Nanobody substitutions against a Bacteroidota CoA-binding domain

An arginine, long and positively charged, sat at the end of a loop just ahead of a tyrosine-bearing helix. It marked the site studied on the target, a CoA-binding domain-containing protein from Bacteroidota.

Target sequence, possibly one domain of the protein: MMKKTLVLGASDNPARYSYLAIKKLVAHQHPVVAVGRKNTKVGDINIYKDHVAEGGIDTVTLYLNPKNQVEYYDYILNLKPKRIIFNPGTENDHLIAKAKENNIETIIGCTLVMLSTGQY

Starting nanobody: EVQLVESGGGVVQPGGSLRLSCAASGFTFSNYLMSWVRQAPGKGPEWVSSIFWNGGDTEYADSVKGRFTISRDNSKNTLYLQMNSLRPEDTALYYCARENFYELDEPEKSSQGTLVTVSS

This is the structural model for those sequences.
């Protein structure tokens, strides 16, 4: 089942988890929207600096620490995703509480592990 | 506390081989993506290779593809880099790194690295 995924905190650096997440999401045939600090690319996936408006986002996967999530709260909530995945080090009680108020599922886990184990 | 200790560096002739090791402690090694990074004299850090926690997925810089092999033994908490067909331009201080799940410049635990010198 395809789950259109926003990778937030995306990077074109191959040594970063967000880069590998983009590659693995594409390999598992999930549509990917990527937002990061600069306009760049990973394979055929554009990374946008701007808060691009995309409909149909099923999953937001966070590769930003809690401090850097603050500027994205409204963006994330307005996308109305079904779920938000908090990768290790990105856990944010404030955003978790806001997500629950908006009927958005929150998962404390690792996107790459979920993909590799079939739990995505 | 997180500790990473590199070993296996030395002086080798062009065309030779070396195997680097990185002993990890202070964290659950099998949960993390691990990388090798090198820094040649007078140059900035260069990412060399990364390996997924189960050993299944690997990535390599173009400059080392086909010559270097990254591997890990999760039962020994050890990361490896087999370097074959070494060239003078591979001369560098080699570090292992535990990668962060988020994209930003945070203070990182430094390691000593292990020096590889490729010369006649």
């Amino acid at each position: 089942m395809m789950k259109k995924t926003l990778v937030l905190g995306a990077s074109d650096n191959p040594a970063r988890y967000s880069y590998l997440a983009i590659k693995k999401l594409v390999a598992h045939q999930h549509p990917v929207v990527a937002v990061g600090r600069k306009n760049t690319k990973v394979g055929d996936i554009n990374i946008y600096k701007d808060h691009v408006a995309e409909g149909g986002i099923d999953t937001v996967t966070l590769y930003l620490n809690p401090k850097n999530q603050v500027e994205y709260y409204d963006y994330i909530l307005n996308l109305k995703p079904k779920r938000i995945i908090f990768n290790p080090g990105t856990e944010n009680d404030h955003l978790i509480a806001k997500a629950k108020e908006n009927n958005i599922e929150t998962i404390i886990g690792c996107t790459l592990v979920m993909l590799s184990t079939g739990q995505y | 506390e997180v500790q990473l200790v590199e070993s296996g560096g030395g002086v080798v002739q062009p065309g030779g081989s070396l195997r680097l090791s990185c002993a990890a402690s202070g964290f659950t090694f099998s949960n993390y993506l691990m990388s090798w990074v090198r820094q040649a004299p007078g140059k900035g850090p260069e990412w060399v290779s990364s390996i997924f926690w189960n050993g299944g997925d690997t990535e390599y810089a173009d400059s080392v593809k086909g010559r270097f092999t990254i591997s890990r033994d999760n039962s020994k908490n050890t990361l490896y880099l087999q370097m074959n067909s070494l060239r003078p331009e591979d001369t560098a201080l080699y570090y292992c790194a535990r990668e962060n799940f988020y994209e930003l410049d945070e203070p990182e635990k430094s390691s000593q690295g292990t020096l590889v010198t490729v010369s006649s």

All structures and binding outcomes here were predicted, and none was measured. Residues are numbered sequentially along each chain, not by an antibody scheme. Each step made one substitution in the current lead, initially the starting nanobody, which the model could not place on the target with confidence.

1. N to A at position 100 improved predicted binding, and the variant became the current lead. The nanobody now took a defined position, with its A100 backbone hydrogen-bonded to target R16. Since that bond used no side chain, alanine may simply have let the binder loop settle against the target.

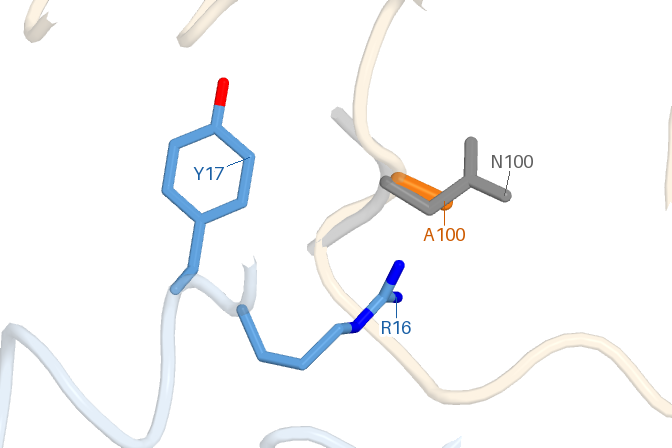
N to A at position 100, with the old side chain gray, the new one orange, and target R16 and Y17 blue. Only one of the repeated predictions is pictured each time, with dashes for its possible hydrogen bonds; a bond that most other predictions lack is treated as absent in the text.

2. With E to D at position 59, predicted affinity fell, and glutamate stayed. E59 had formed a salt bridge with target K23, whereas the variant could not be placed reliably. Aspartate keeps the charge but is one carbon shorter, which suggested that reach mattered.

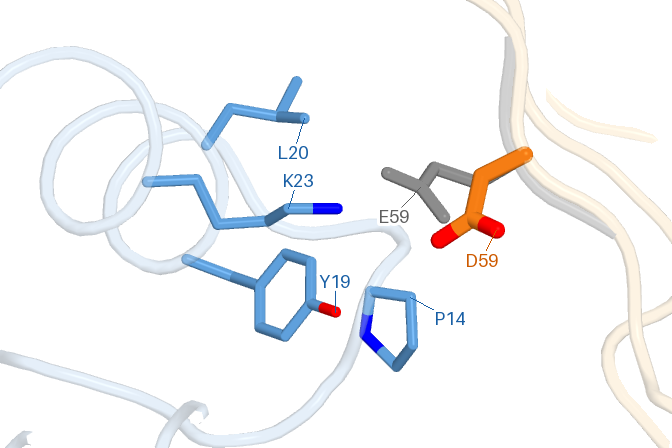
E to D at position 59, laid onto the earlier design's pose, near target P14, Y19 and K23.

3. F to P at position 101 was predicted to bind worse and was dropped. The phenyl ring had nestled among target Y17, Y63, N87, P88 and C110; with proline, no dependable binding mode emerged. Losing the ring, constraining the backbone, or both could have been responsible.

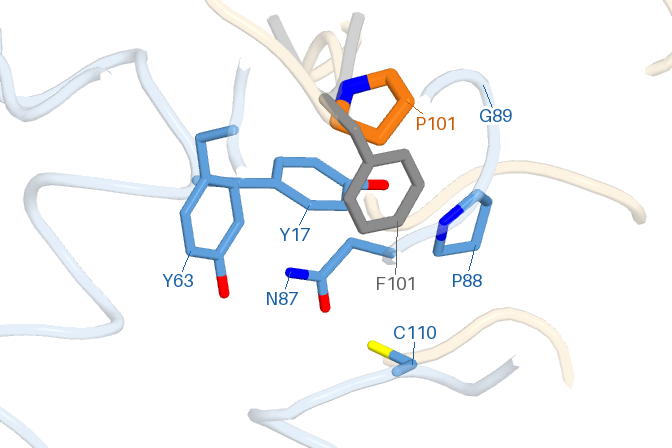
F to P at position 101, among target Y17, Y63, N87, P88 and C110.

4. Y to W at position 102 reduced predicted binding, so the current lead stood. Y102 had rested against target L64, N65 and G89, its backbone hydrogen-bonded to R16. Tryptophan left the complex uncertain, perhaps because its double ring needed more room.

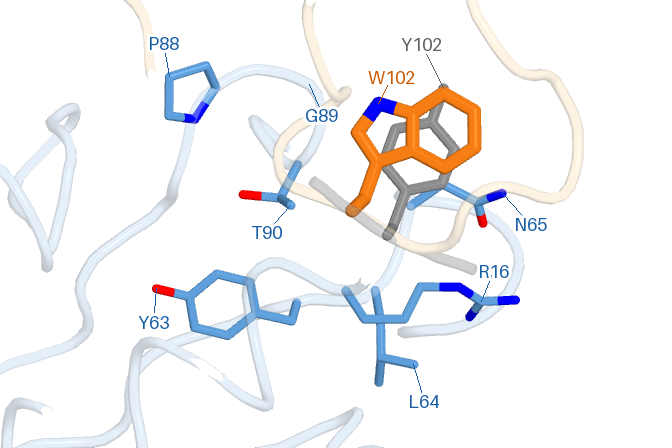
Y to W at position 102, beside target R16, L64, N65 and G89.

5. Y to A at position 102 raised predicted affinity and was carried forward. Alanine kept the contacts with target R16, L64 and N65, giving up G89. Binder E103 gained a backbone-to-backbone hydrogen bond with target Y63, binder L104 met target R37, and binder D105 hydrogen-bonded to target N65. Binder L33 and E99 lost touch with target L20 and A15, respectively. Removing the ring apparently let the neighboring residues seat more closely.

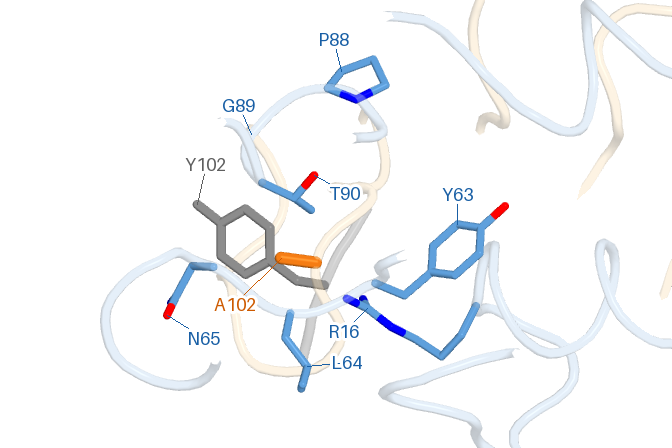
Y to A at position 102, beside target R16, Y63, L64 and N65.

6. N to D at position 31 left predicted binding essentially unchanged and was not adopted. Either residue only grazed target Y17, so the added charge probably had little to act on.

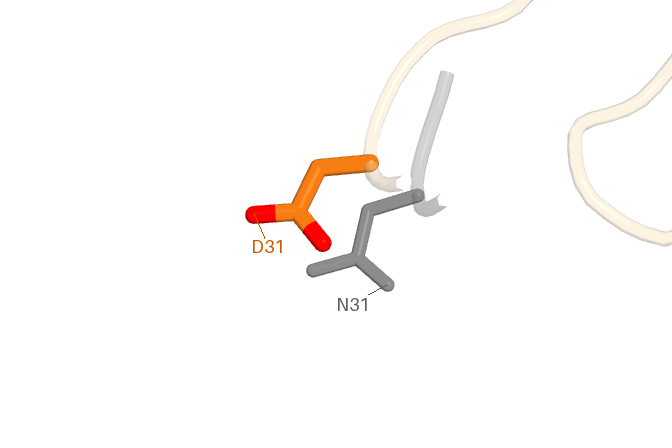
N to D at position 31, with no target residue near enough to draw.

7. A to S at position 100 made the nanobody less likely to bind, by the model, and alanine remained. The backbone hydrogen bond to target R16 persisted, so the contacts did not explain the decline. Alanine's advantage over both serine and asparagine suggested a preference for a small nonpolar group.

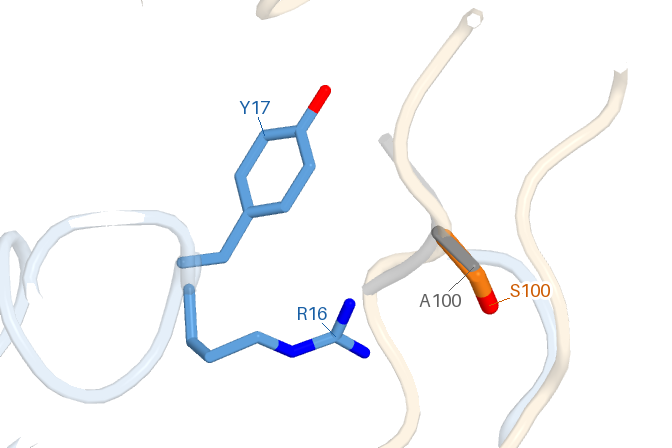
A to S at position 100, next to target R16 and Y17.

8. After L to W at position 33, predicted affinity fell sharply, and the substitution was discarded. Leucine had lain against target Y17 and hydrogen-bonded to it through its own backbone. The model found no convincing arrangement for the variant, plausibly because the indole crowded this close approach.

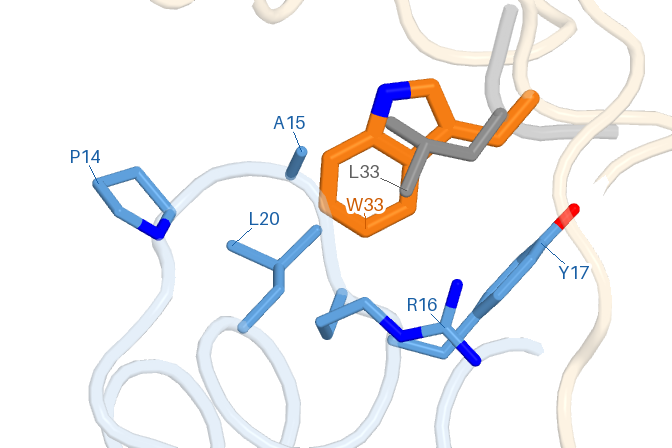
L to W at position 33, near target A15, R16, Y17 and L20.

9. L to D at position 104 made little difference to predicted binding, and leucine was retained. Where leucine had touched target R37, aspartate lay against target L64, N65 and N68, hydrogen-bonding to N68 and the backbone of N65. The new bonds may only have repaid the lost contact and the cost of stripping water from a charge.

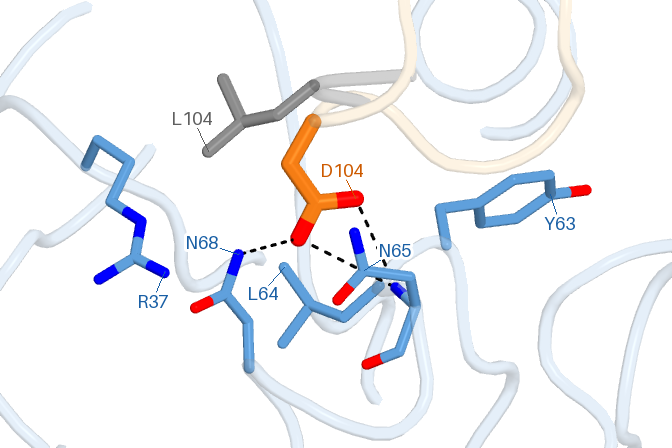
L to D at position 104, with target R37, L64, N65 and N68.

10. L to I at position 33 was predicted to bind worse and was set aside. Both interactions with target Y17 survived, but binder F52 and W53 lost their contacts with target L112 and V113, respectively. Isoleucine branches closer to the backbone, which may have nudged that part of the nanobody away.

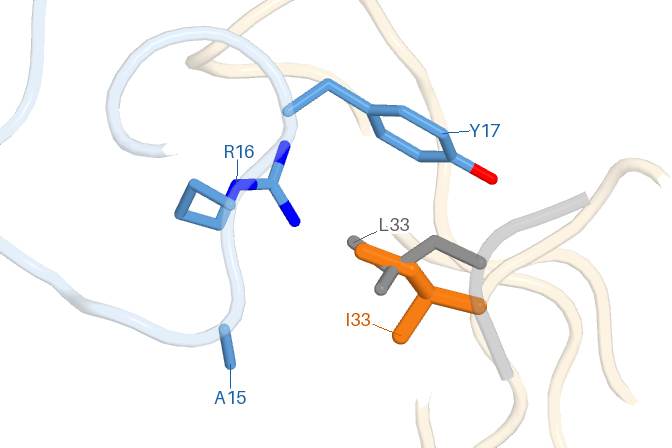
L to I at position 33, beside target A15, R16 and Y17.

11. E to W at position 103 greatly reduced predicted binding and was not kept. Glutamate had formed salt bridges with target R16 and R37, a hydrogen bond to S11 and a backbone hydrogen bond to R16. Tryptophan lost these, although it touched S11 and R37 and kept the backbone pairing with Y63, while binder E99 regained target A15. Bulk, lost polar bonds, or both may have caused the drop.

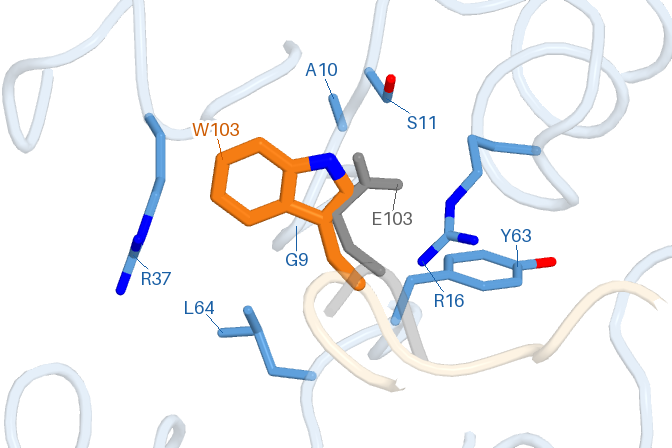
E to W at position 103, among target S11, R16, R37 and Y63.

12. L to R at position 33 made binding far less likely, by the model, and the current lead held. Arginine preserved the interactions with target Y17, touched A15 and hydrogen-bonded to the backbones of P14, A15 and R16. Binder W53 gained target C110, while binder E59 lost target P14. These contacts did not account for the decline; burying a positive charge near target R16 was one possible cost.

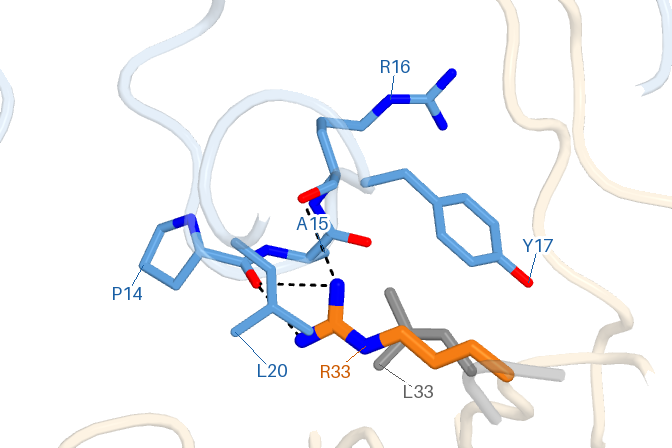
L to R at position 33, alongside target P14, A15, R16 and Y17.

13. With W to G at position 53, predicted affinity rose markedly, and this variant became the current lead. Tryptophan had leaned on target L112 and V113. Glycine made no lasting contact, but neighboring binder F52 gained one with target Y17. Less bulk or a more flexible backbone may have allowed a fit worth more than the tryptophan's own packing.

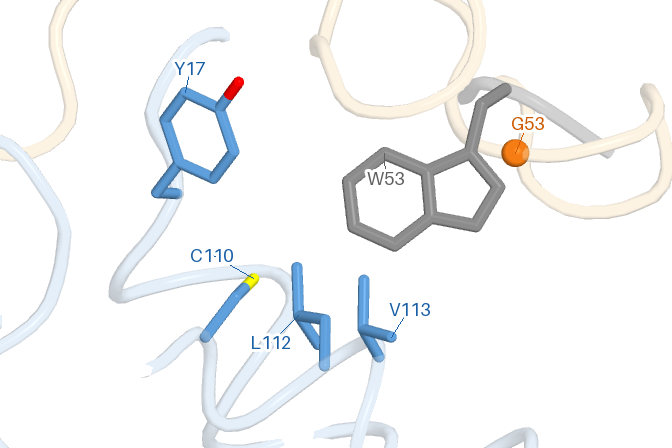
W to G at position 53, near target Y17, L112 and V113.

14. E to L at position 103 left predicted affinity about level, and glutamate stayed. In the current lead, E103 touched target S11, formed a salt bridge with R16 and hydrogen-bonded to S18. Leucine instead met G9 and R37, bonded to R16 through its backbone, and kept the pairing with Y63. The charge thus looked dispensable, pointing toward size as tryptophan's problem in step 11, though that was on an earlier lead.

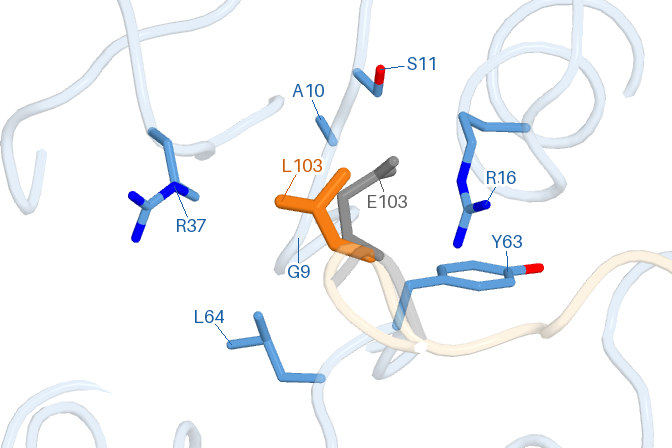
E to L at position 103, among target G9, R16, R37 and Y63.

15. A to Y at position 102 lowered predicted affinity, so alanine was kept. Tyrosine added target G89 to the L64 and N65 contacts but lost the backbone bond to R16. Binder E103 also lost its contact with target S11 and its hydrogen bonds with S18 and Y63. As step 5 had suggested, a ring here seemed to unseat the next residue.

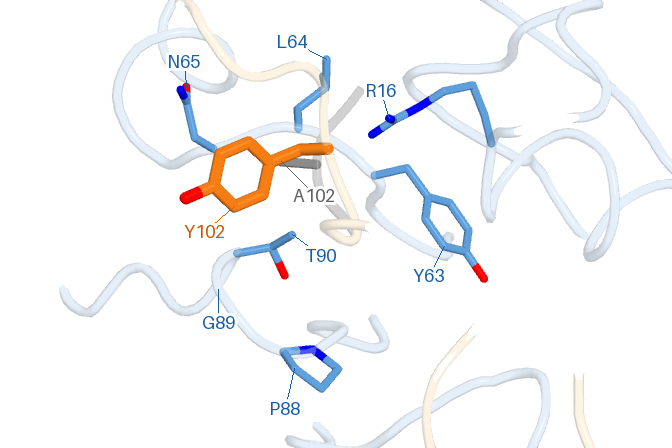
A to Y at position 102, beside target R16, Y63, L64, N65 and G89.

16. F to Y at position 52 was predicted to bind about equally well and was not carried forward. Both rings sat against target Y17, L20 and L112, and binder E103 gained a hydrogen bond to target S11. The shared ring appeared to do the work, with the hydroxyl merely tolerated.

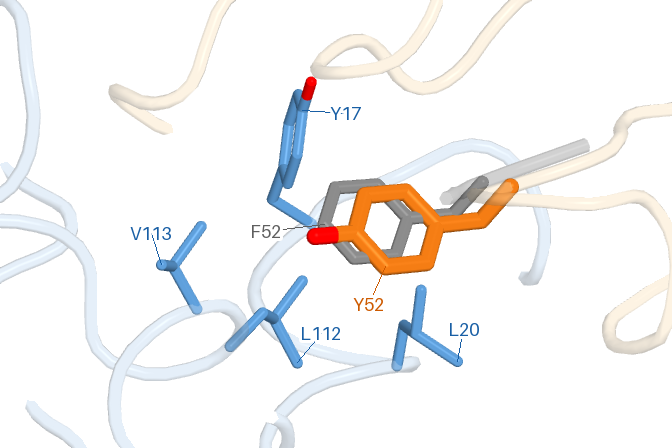
F to Y at position 52, with target Y17, L20 and L112.

17. E to D at position 103 had no clear effect on predicted binding, leaving the current lead in place. Aspartate formed salt bridges with target R16 and R37 and kept the Y63 backbone pairing, but lost S11 and S18. Binder N31 picked up target V113, and binder L33 lost target R16. These exchanges seemed to balance out.

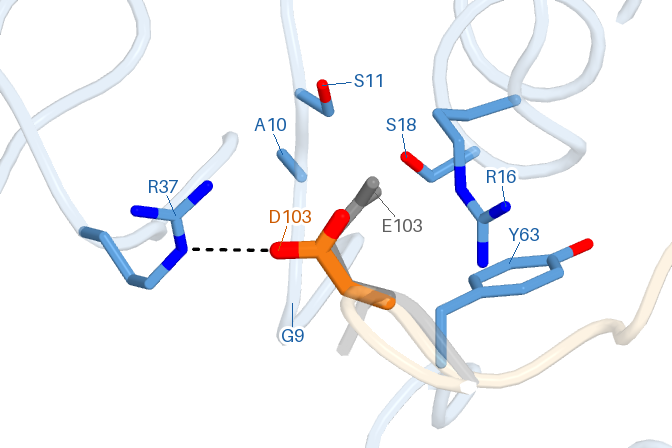
E to D at position 103, among target S11, R16, S18, R37 and Y63.

The best design of the series combined N to A at position 100, Y to A at position 102 and W to G at position 53. It had a confidently modelled interface and was predicted to bind far better than the start.

Final nanobody: EVQLVESGGGVVQPGGSLRLSCAASGFTFSNYLMSWVRQAPGKGPEWVSSIFGNGGDTEYADSVKGRFTISRDNSKNTLYLQMNSLRPEDTALYYCAREAFAELDEPEKSSQGTLVTVSS

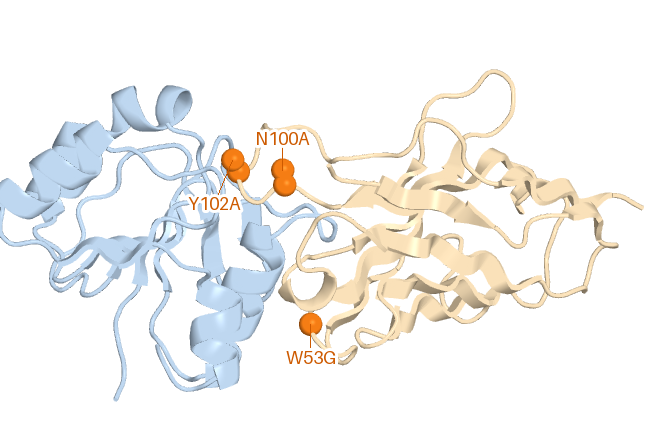
The whole final complex, with the target pale blue, the binder pale orange and side chains that differ from the start as orange spheres.

The predictions favored a binder built around target R16 and Y17. R16 took hydrogen bonds from the backbones of binder A100, A102 and D105, and salt bridges from E99 and E103. Y17 was surrounded by binder L33, F52 and F101, with leucine preferred at 33, either phenylalanine or tyrosine accepted at 52, and phenylalanine preferred to proline at 101. Binder E59 paired with target K23 and fared better than the shorter aspartate. Binder D57 paired with target K24, and binder W47 covered target P14 and A15, though neither position was varied.

The predictions also favored small residues beside these anchors: alanine at binder positions 100 and 102, and glycine at 53. Positions 31 and 104 tolerated aspartate, and 103 accepted glutamate, aspartate or leucine. The choices to avoid, by the model, were polar side chains at 100, large rings at 33, 53, 102 and 103, and isoleucine or arginine at 33, even where the residue brought contacts of its own.